# A minibinder against a phosphoesterase

A phenylalanine projects from a helix of the target, a phosphoesterase, in the middle of the site considered here. Around it lie a proline, an isoleucine and a tyrosine, with charged side chains and a cysteine-bearing loop farther out.

Target sequence: MLLVAVSDSHDNIAAIKKLGDALRSRGVSLVIHAGDWVSPFTARFLREAVGEGVRVVGVWGNNEGERPYFLEVAKKFNVEIAGDAAELEVAGRKIAVYHGTSPVLLKALAESGLYDIVIYGHTHQAVIEKRGRTLVVNPGELCGCLTGRSSYALINVEKLEVDLIYLT

Starting binder, 72 residues: QRLEDLPPREQRAIKQFLRNAVNQAKRRGGPEFADLRPELFEIEFVSEDYEQLAVHDGRRYLVAYGQLRRVQ

Co-folded model of the target and the binder:
């Protein structure tokens, strides 16, 4: 099972569209957005980019200003918003998603030993590391707005293998 | 359509979208964007895909795909 992790899209619709183009050939079943989407409209554009057959799950970052409206748009486009953090069980793997606004909470999740995968964002820095049994992944920024490089993570869930992929 | 014809919550979301596009242009778009102040933009038109025609200091800008471009 292939999942894609993204974060920090910051209203860059062009990057969301490029992501969709890249994913059409890869058989992705799940897209996880680790927060800082920003505008409600990005839920629509992410759905349109990845198509109807892909599950989309996201959490809040620290910049979503219109959350009730965001939830209405997300519901309309079948985008799941799990609040500040998500916990998923996928292909026998336990996954936590948290934006990472609190370094203390991120460290607790990453070091708890409860998860096979922890996906975060916030720093705009792509990171792939292991902490005990846990694969800890920051996909970098989808927006490319701070580093000049747009990125996402492609994860083989069963194998716990991660590829960091740059869109430019 | 005109911004004022939309529900207030949608107006606020569209204004935030513009602010993000302006701030990104100021960071990465070169000197022609450096002096822009997001709060001083007036949005003249918003499409169904949230493309925006907006004015700052008598000059027109397009927001398309979340990116700001000067058009006049």
């Amino acid at each position: 099972m292939l999942l894609v992790a993204v974060s920090d899209s910051h209203d860059n619709i062009a990057a969301i569209k490029k992501l969709g183009d890249a994913l059409r050939s890869r058989g992705v079943s799940l897209v996880i957005h680790a927060g800082d989407w920003v505008s409600p409209f990005t839920a629509r554009f992410l759905r349109e980019a990845v198509g109807e057959g892909v599950r989309v799950v996201g959490v809040w970052g620290n910049n979503e200003g219109e959350r009730p409206y965001f939830l209405e748009v997300a519901k309309k486009f079948n985008v799941e918003i799990a609040g500040d953090a998500a916990e998923l069980e996928v292909a026998g793997r336990k996954i936590a998603v948290y934006h990472g606004t609190s370094p203390v909470l991120l460290k607790a999740l990453a070091e708890s030993g409860l998860y096979d995968i922890v996906i975060y964002g916030h720093t705009h820095q792509a990171v792939i590391e292991k902490r005990g049994r846990t694969l800890v992944v920051n996909p970098g920024e989808l927006c490319g707005c701070l580093t000049g490089r747009s990125s996402y993570a492609l994860i083989n869930v069963e194998k716990l293998e991660v590829d960091l992929i740059y869109l430019t | 359509q005109r911004l004022e014809d939309l529900p207030p919550r949608e107006q606020r979301a569209i204004k935030q979208f513009l602010r993000n596009a302006v701030n990104q242009a100021k960071r990465r778009g070169g000197p022609e964007f450096a002096d822009l102040r997001p709060e001083l933009f007036e949005i003249e038109f918003v499409s169904e895909d949230y493309e925006q025609l907006a004015v700052h200091d008598g000059r027109r800008y397009l927001v398309a795909y979340g990116q700001l471009r000067r058009v006049q």

The binder laid its first helix across target F41, reaching from Y69 at one end to C145 and L146 at the other. Binder loops around positions 49 and 65 met target R44 and K17, respectively. All structures here were predicted, and every effect reflects a computed assessment of the interface, not a measurement. Each variant was made from the current lead and compared with it.

## The first helix and the loop at 65

The combination F17Y, N20L and Q67T was predicted to be severely damaging. Binder F17 had rested against target D11, I13 and F41, and N20 had hydrogen-bonded to target D11, while Q67 only grazed the surface. The variant had no reliable placement, so any cost from the added hydroxyl or from leucine's inability to hydrogen-bond remained conjecture.

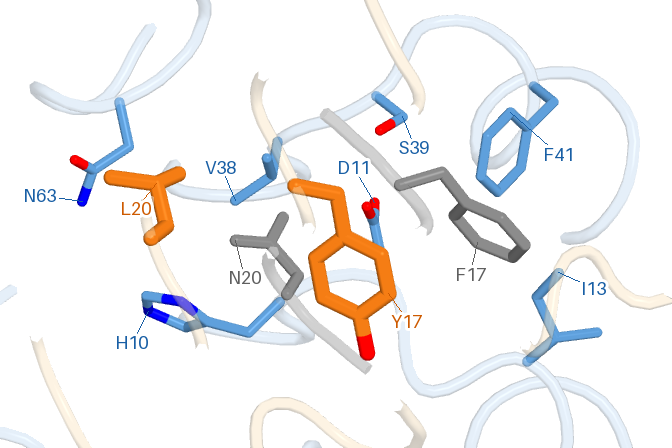
F17Y and N20L near target D11, I13 and F41, with old side chains gray, new ones orange and target residues blue. Each close-up shows one of several predicted models, with close polar atoms joined by dashes; the description keeps to bonds found in a majority of the models.

R12K with Y65R was predicted to bind worse. Binder K12 preserved the salt bridge to target E66. R65, however, gave up the tyrosine's contacts with target I13, including a backbone hydrogen bond, and brought positive charge close to target K17. Repulsion was a plausible cause.

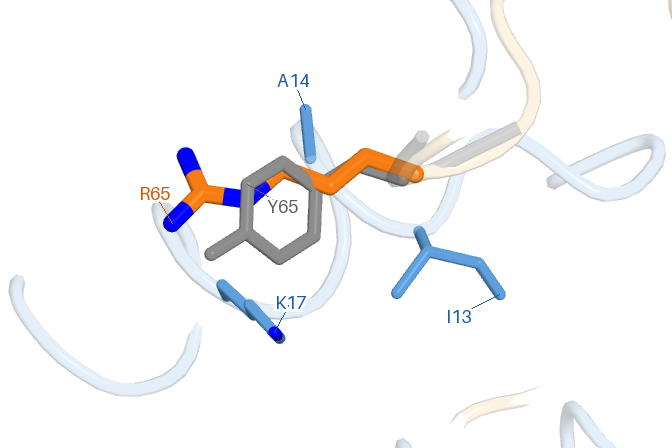
Y65R beside target I13, A14 and K17.

Pairing E10V with R28T was predicted to be damaging. Binder V10 still lay against target Y69, but T28 lacked the arginine's reach to target C145, and binder Q24 lost its hydrogen bond to the target H10 backbone. This end of the helix may have loosened.

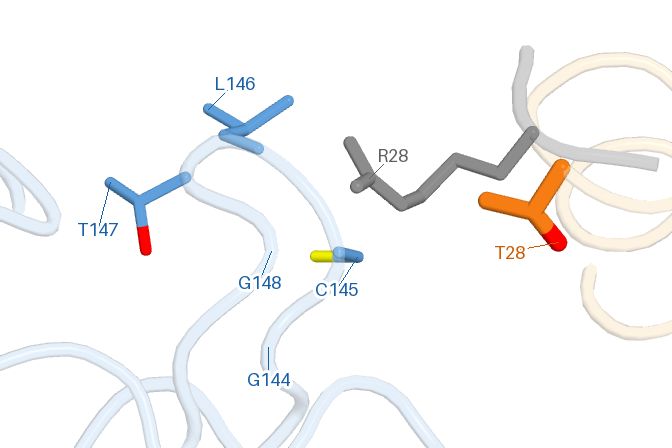
R28T by the target loop from G144 to G148.

Far worse binding was predicted for F17E with R27K, and no dependable pose emerged. Glutamate would put a negative charge beside target D11 and the hydrophobic I13 and F41, a likely mismatch. Binder R27 had leaned on target L146, and its replacement could also have contributed.

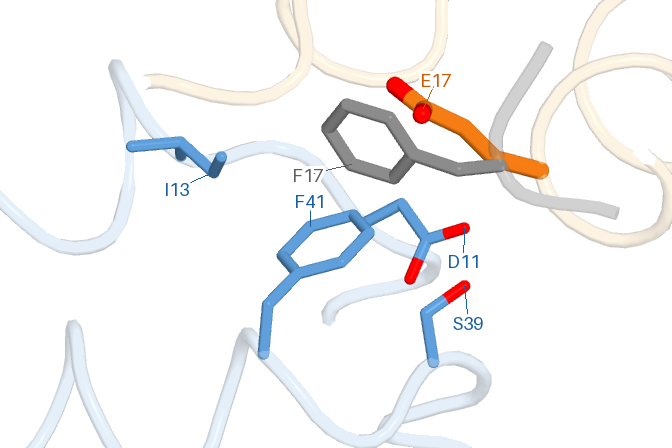
F17E among target D11, I13, S39 and F41.

A13V together with Y65D was predicted to be advantageous. Binder V13 kept alanine's contacts with target P40, F41 and Y69 and also reached E66, suggesting a fuller fit. D65 retained the backbone hydrogen bonds to target I13 and A14 and added a salt bridge to K17. Either mutation could have supplied the gain, and both passed into the new lead.

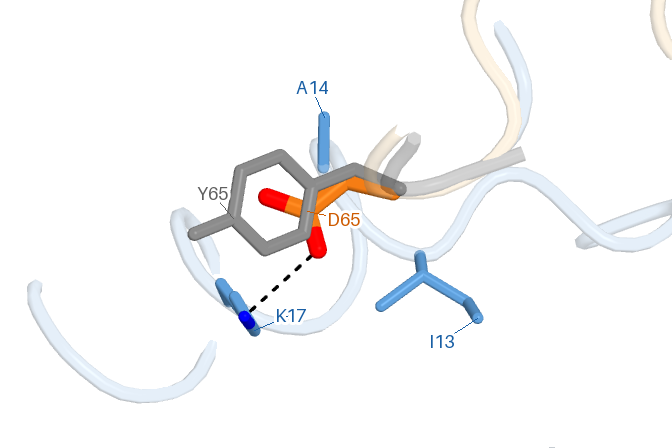
Y65D beside target I13, A14 and K17.

## The rim and the core

R28M and E48Q were predicted to be tolerated, with little change, and were not retained. Binder M28 only brushed the target C145 loop, and R27 slipped off target L146. Q48 kept the hydrogen bond to target R44, which used the binder's backbone and so presumably needed no particular side chain.

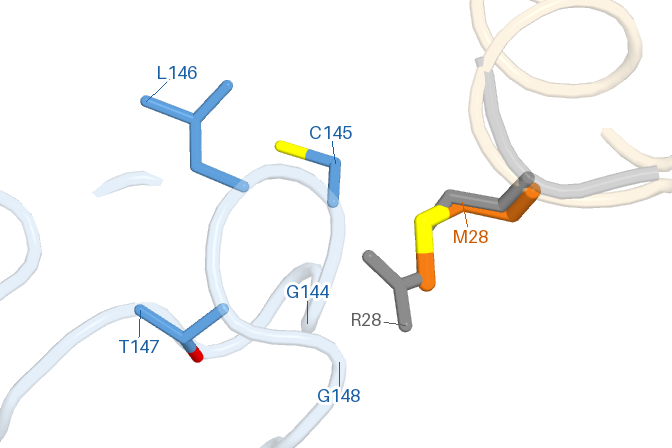
R28M near target G144, C145, L146 and G148.

The variant carrying R9Q, D49Y and D65M was predicted to bind much worse. These mutations removed the binder charges that had paired with target E72, R44 and K17, respectively. Their joint loss may have been too much, but without a credible pose the effects could not be separated.

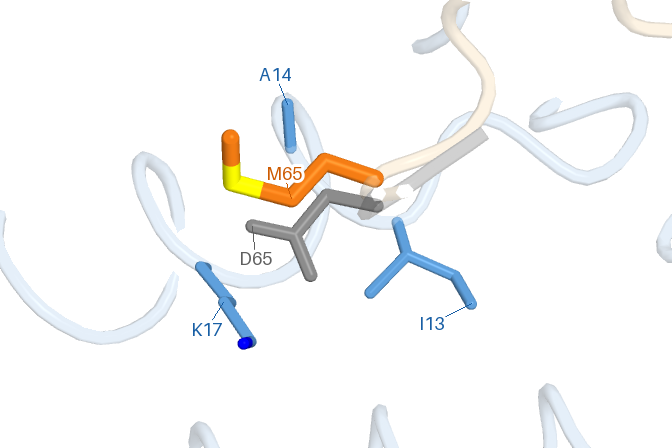
D65M near target I13, A14 and K17, with the variant laid onto the earlier design's pose.

Combining F17E, D65F and Q67K was predicted to be heavily damaging, again leaving the placement uncertain. Acid once more replaced the ring beside target F41. The binder also gave up the charge facing target K17 and the glutamine that, in this lead, hydrogen-bonded to target N12.

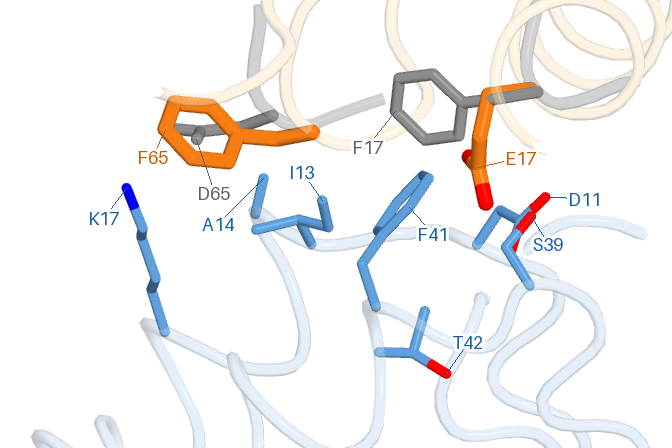
D65F and F17E near target D11, I13, K17 and F41, with the variant superposed on the earlier design's pose.

For R9I, Q16W and D49M, the prediction was much worse binding. Binder W16 spread over target V38, E64 and G65, where glutamine had scarcely touched V38. I9 lay against target E66 and Y69, and M49 against target F45, but the salt bridges to E72 and R44 were gone. Extra nonpolar contact apparently did not compensate.

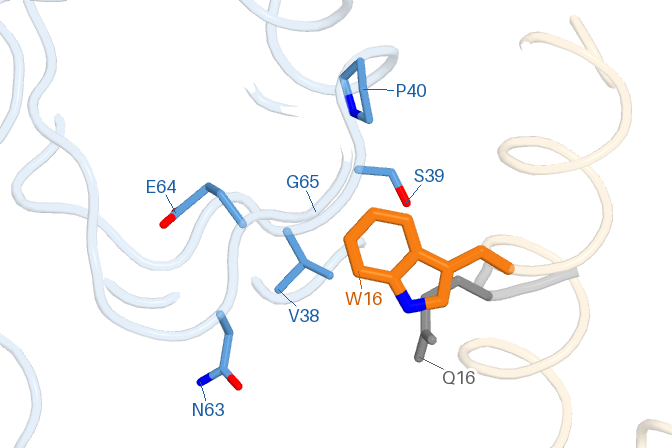
Q16W beside target V38, E64 and G65.

V13Y with D65E was predicted to be very damaging and gave no trustworthy pose. Binder V13 had been enclosed by target P40, F41, E66 and Y69, probably leaving too little room for a tyrosine. E65 kept the negative charge, although its extra length might have mattered.

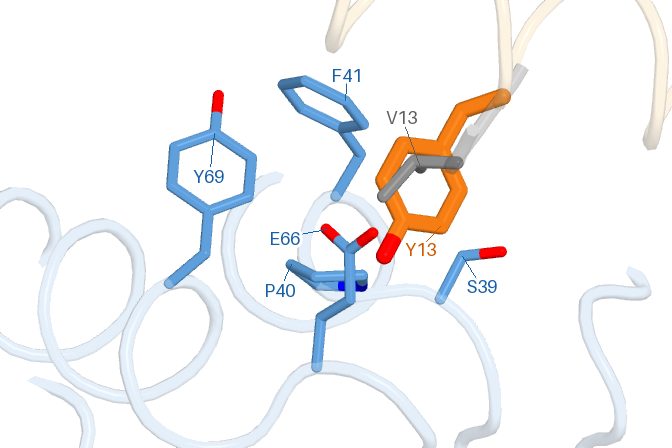
V13Y among target P40, F41, E66 and Y69.

Shortening two neighbours through E48T and D49S was predicted to be damaging. Binder T48 maintained the backbone hydrogen bond to target R44, while S49 lost the salt bridge and only skimmed target R44 and F45. The missing charge pair was the likelier cause, despite a new hydrogen bond from binder R28 to the target L146 backbone.

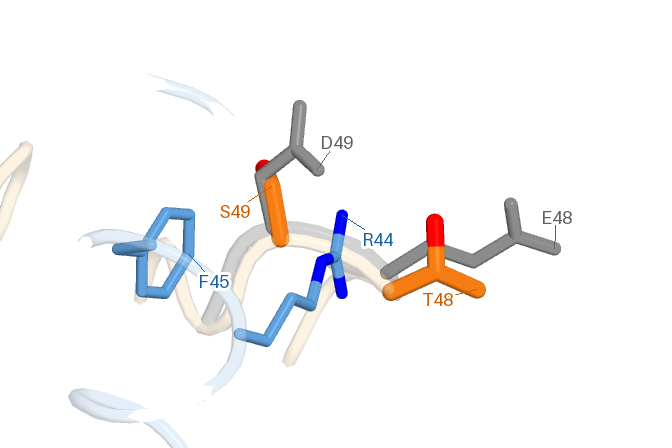
D49S and E48T next to target R44 and F45.

## The surface around target F41

F17V, F45Y and Y50K were together predicted to bind better, and became part of the current lead. The contacts did not readily explain this. Binder V17 touched only target D11, K50 kept target F41 but lost F45, and binder position 45 made no lasting contact as either residue. Binder N20 shifted its hydrogen bond from target D11 to H10, and the bonds from binder E48 and D49 to target R44 disappeared.

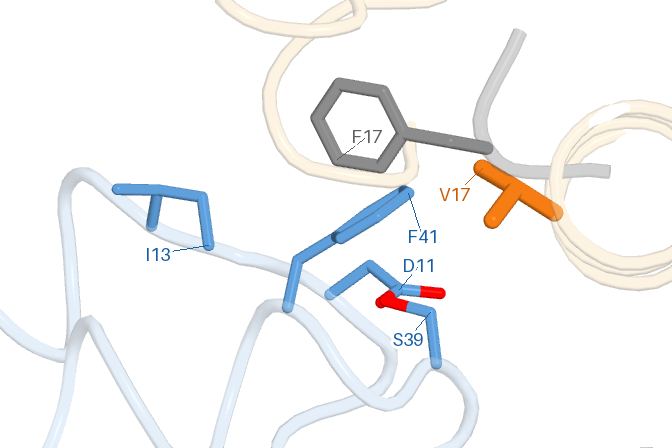
F17V near target D11, I13, S39 and F41.

Much worse binding was predicted for V13I with D65A. Binder I13 kept most of valine's neighbours but lost target S39. In this lead, D65 had touched target N12 and A14 and hydrogen-bonded to the A14 backbone; alanine retained only the N12 contact. Binder K50 also came near the like charge of target R44. Crowding at 13 or a looser loop could have shifted the pose.

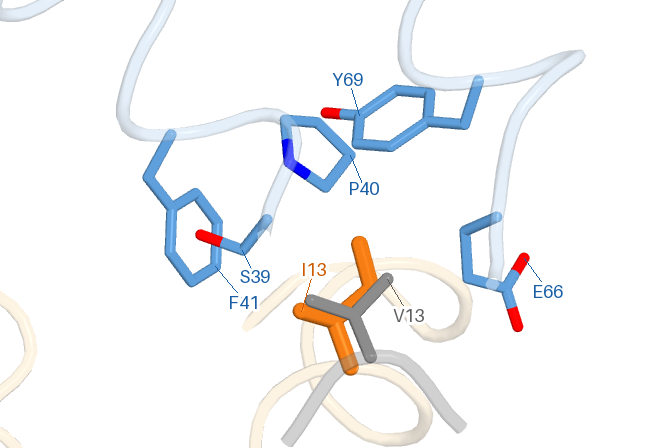
V13I among target S39, P40, F41, E66 and Y69.

V17F accompanied by Q52V was predicted to be advantageous, and both were carried forward. The restored ring reached target I13 and F41 as well as D11, and binder N20 and Q24 recovered their hydrogen bonds to target D11 and the H10 backbone. Binder position 52 stayed clear of the target. The ring probably reseated the helix, although an indirect effect of V52 was possible.

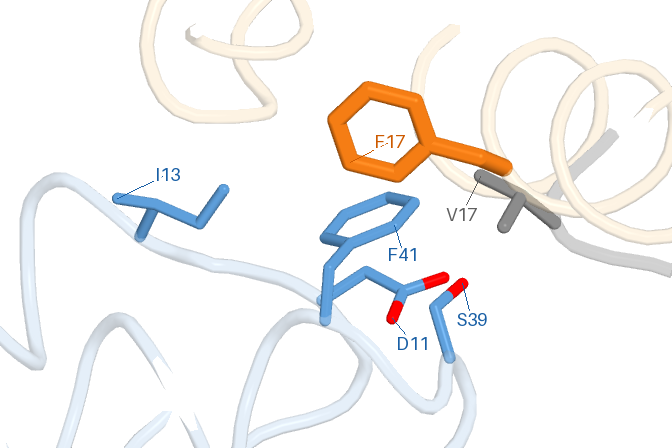
V17F among target D11, I13, S39 and F41.

V13Y with G66T was predicted to bind far worse, with no convincing placement. Tyrosine had now fared badly at 13 alongside different mutations, strengthening the case for crowding against target P40, F41 and Y69. Binder G66 had lightly touched target D11 and I13, and threonine might also have strained that loop.

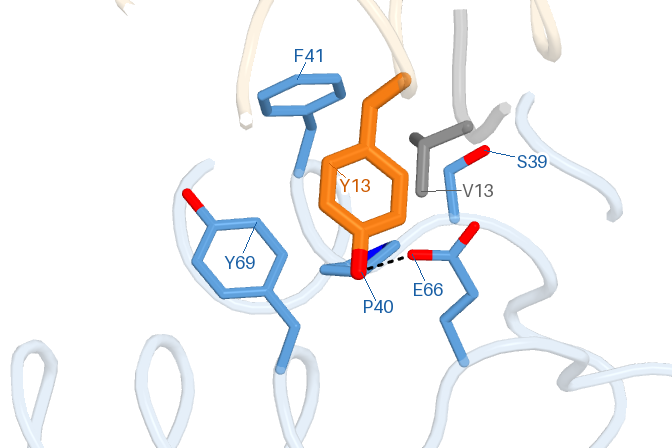
V13Y beside target P40, F41, E66 and Y69.

Introducing F17W and Q67F was predicted to be strongly damaging. Binder W17 contacted target I13, S39 and F41 but left D11, while F67 traded the hydrogen bond to target N12 for nonpolar contact with N12 and A14. Binder N20 and Q24 lost their hydrogen bonds too, suggesting that the added bulk displaced the helix.

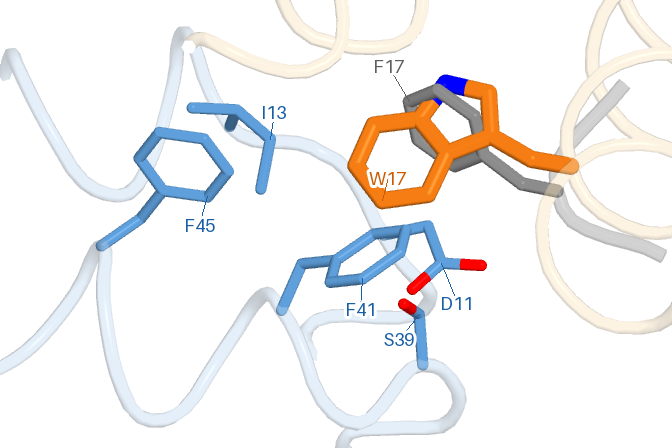
F17W near target D11, I13, S39 and F41.

## The edges at target K17 and C145

R27H with D65L was predicted to be tolerated, leaving the current lead in place. Binder H27 barely reached target L146, where arginine had rested. L65 lost the salt bridge to target K17 but preserved the packing and the backbone hydrogen bonds to target I13 and A14. The loop's backbone therefore seemed more important than its charge.

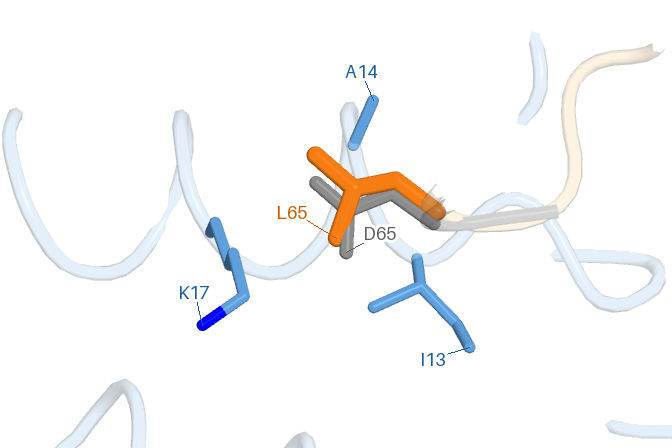
D65L beside target I13, A14 and K17.

The set Q24N, R28I and K50I was predicted to bind worse. The shorter binder N24 no longer hydrogen-bonded to the target H10 backbone. I28 still touched target C145 but lost G148 and the hydrogen bond to the L146 backbone. Since I50 kept lysine's contacts with target F41 and F45, lost reach along the helix was the more evident explanation.

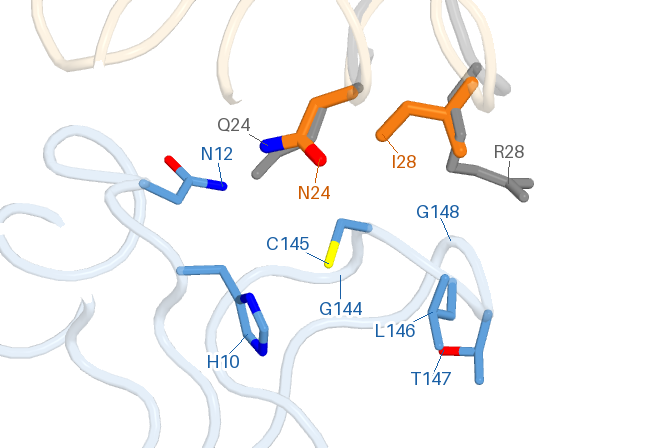
R28I and Q24N near target H10, C145, L146 and G148.

R9Q, I14L and D65Y were jointly predicted to be severely damaging. Binder Q9 stayed on target Y69 but lost the salt bridge to E72, and L14 settled more firmly on target F41. Y65 kept the backbone bonds without the charge pair to target K17, while binder R28 drew away from target C145 and G148. Every variant replacing R9 had fared badly, which suggested a role for its charge, though none changed it alone.

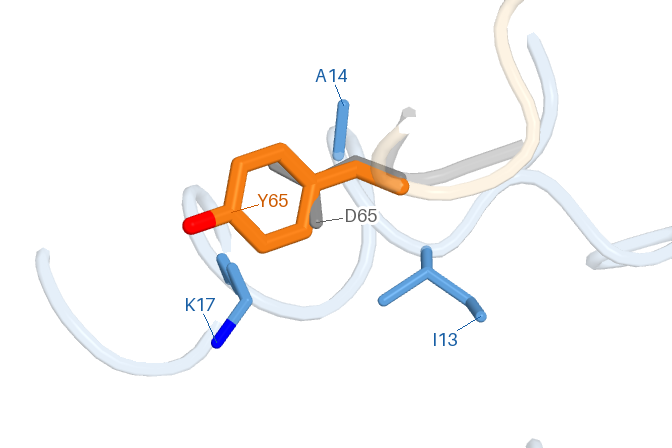
D65Y beside target I13, A14 and K17.

## What the site favors

The best design carried A13V, F45Y, Y50K, Q52V and Y65D, with F17 restored. It was predicted to bind far better than the start, through a confidently modelled interface.

Final binder: QRLEDLPPREQRVIKQFLRNAVNQAKRRGGPEFADLRPELFEIEYVSEDKEVLAVHDGRRYLVADGQLRRVQ

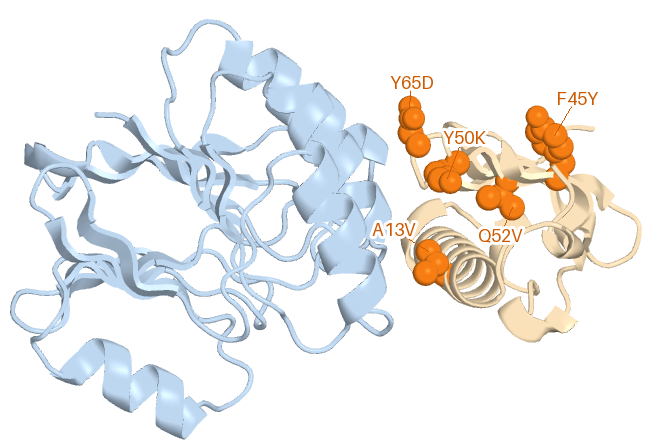
The whole final complex, with the target pale blue, the binder pale orange and side chains that differ from the start as orange spheres.

The predictions favored a closely fitted hydrophobic core: a compact valine at binder 13 against target P40, F41 and Y69, and phenylalanine at binder 17 against target I13 and F41. Valine at 17 was workable in one combination. Variants with tyrosine or isoleucine at 13, or glutamate, tyrosine or tryptophan at 17, all fared badly, though always with other mutations present.

Around that core, the predictions favored polar side chains of the right length: binder N20 for target D11, Q24 for the target H10 backbone, Q67 for target N12, and R28 for the target C145 loop, where methionine was also tolerated. They generally favored keeping binder R9 opposite target E72 and D49 opposite target R44. At binder 65, they favored preserving the backbone pairing with target I13 and A14, using aspartate or leucine, and avoiding positive charge beside target K17.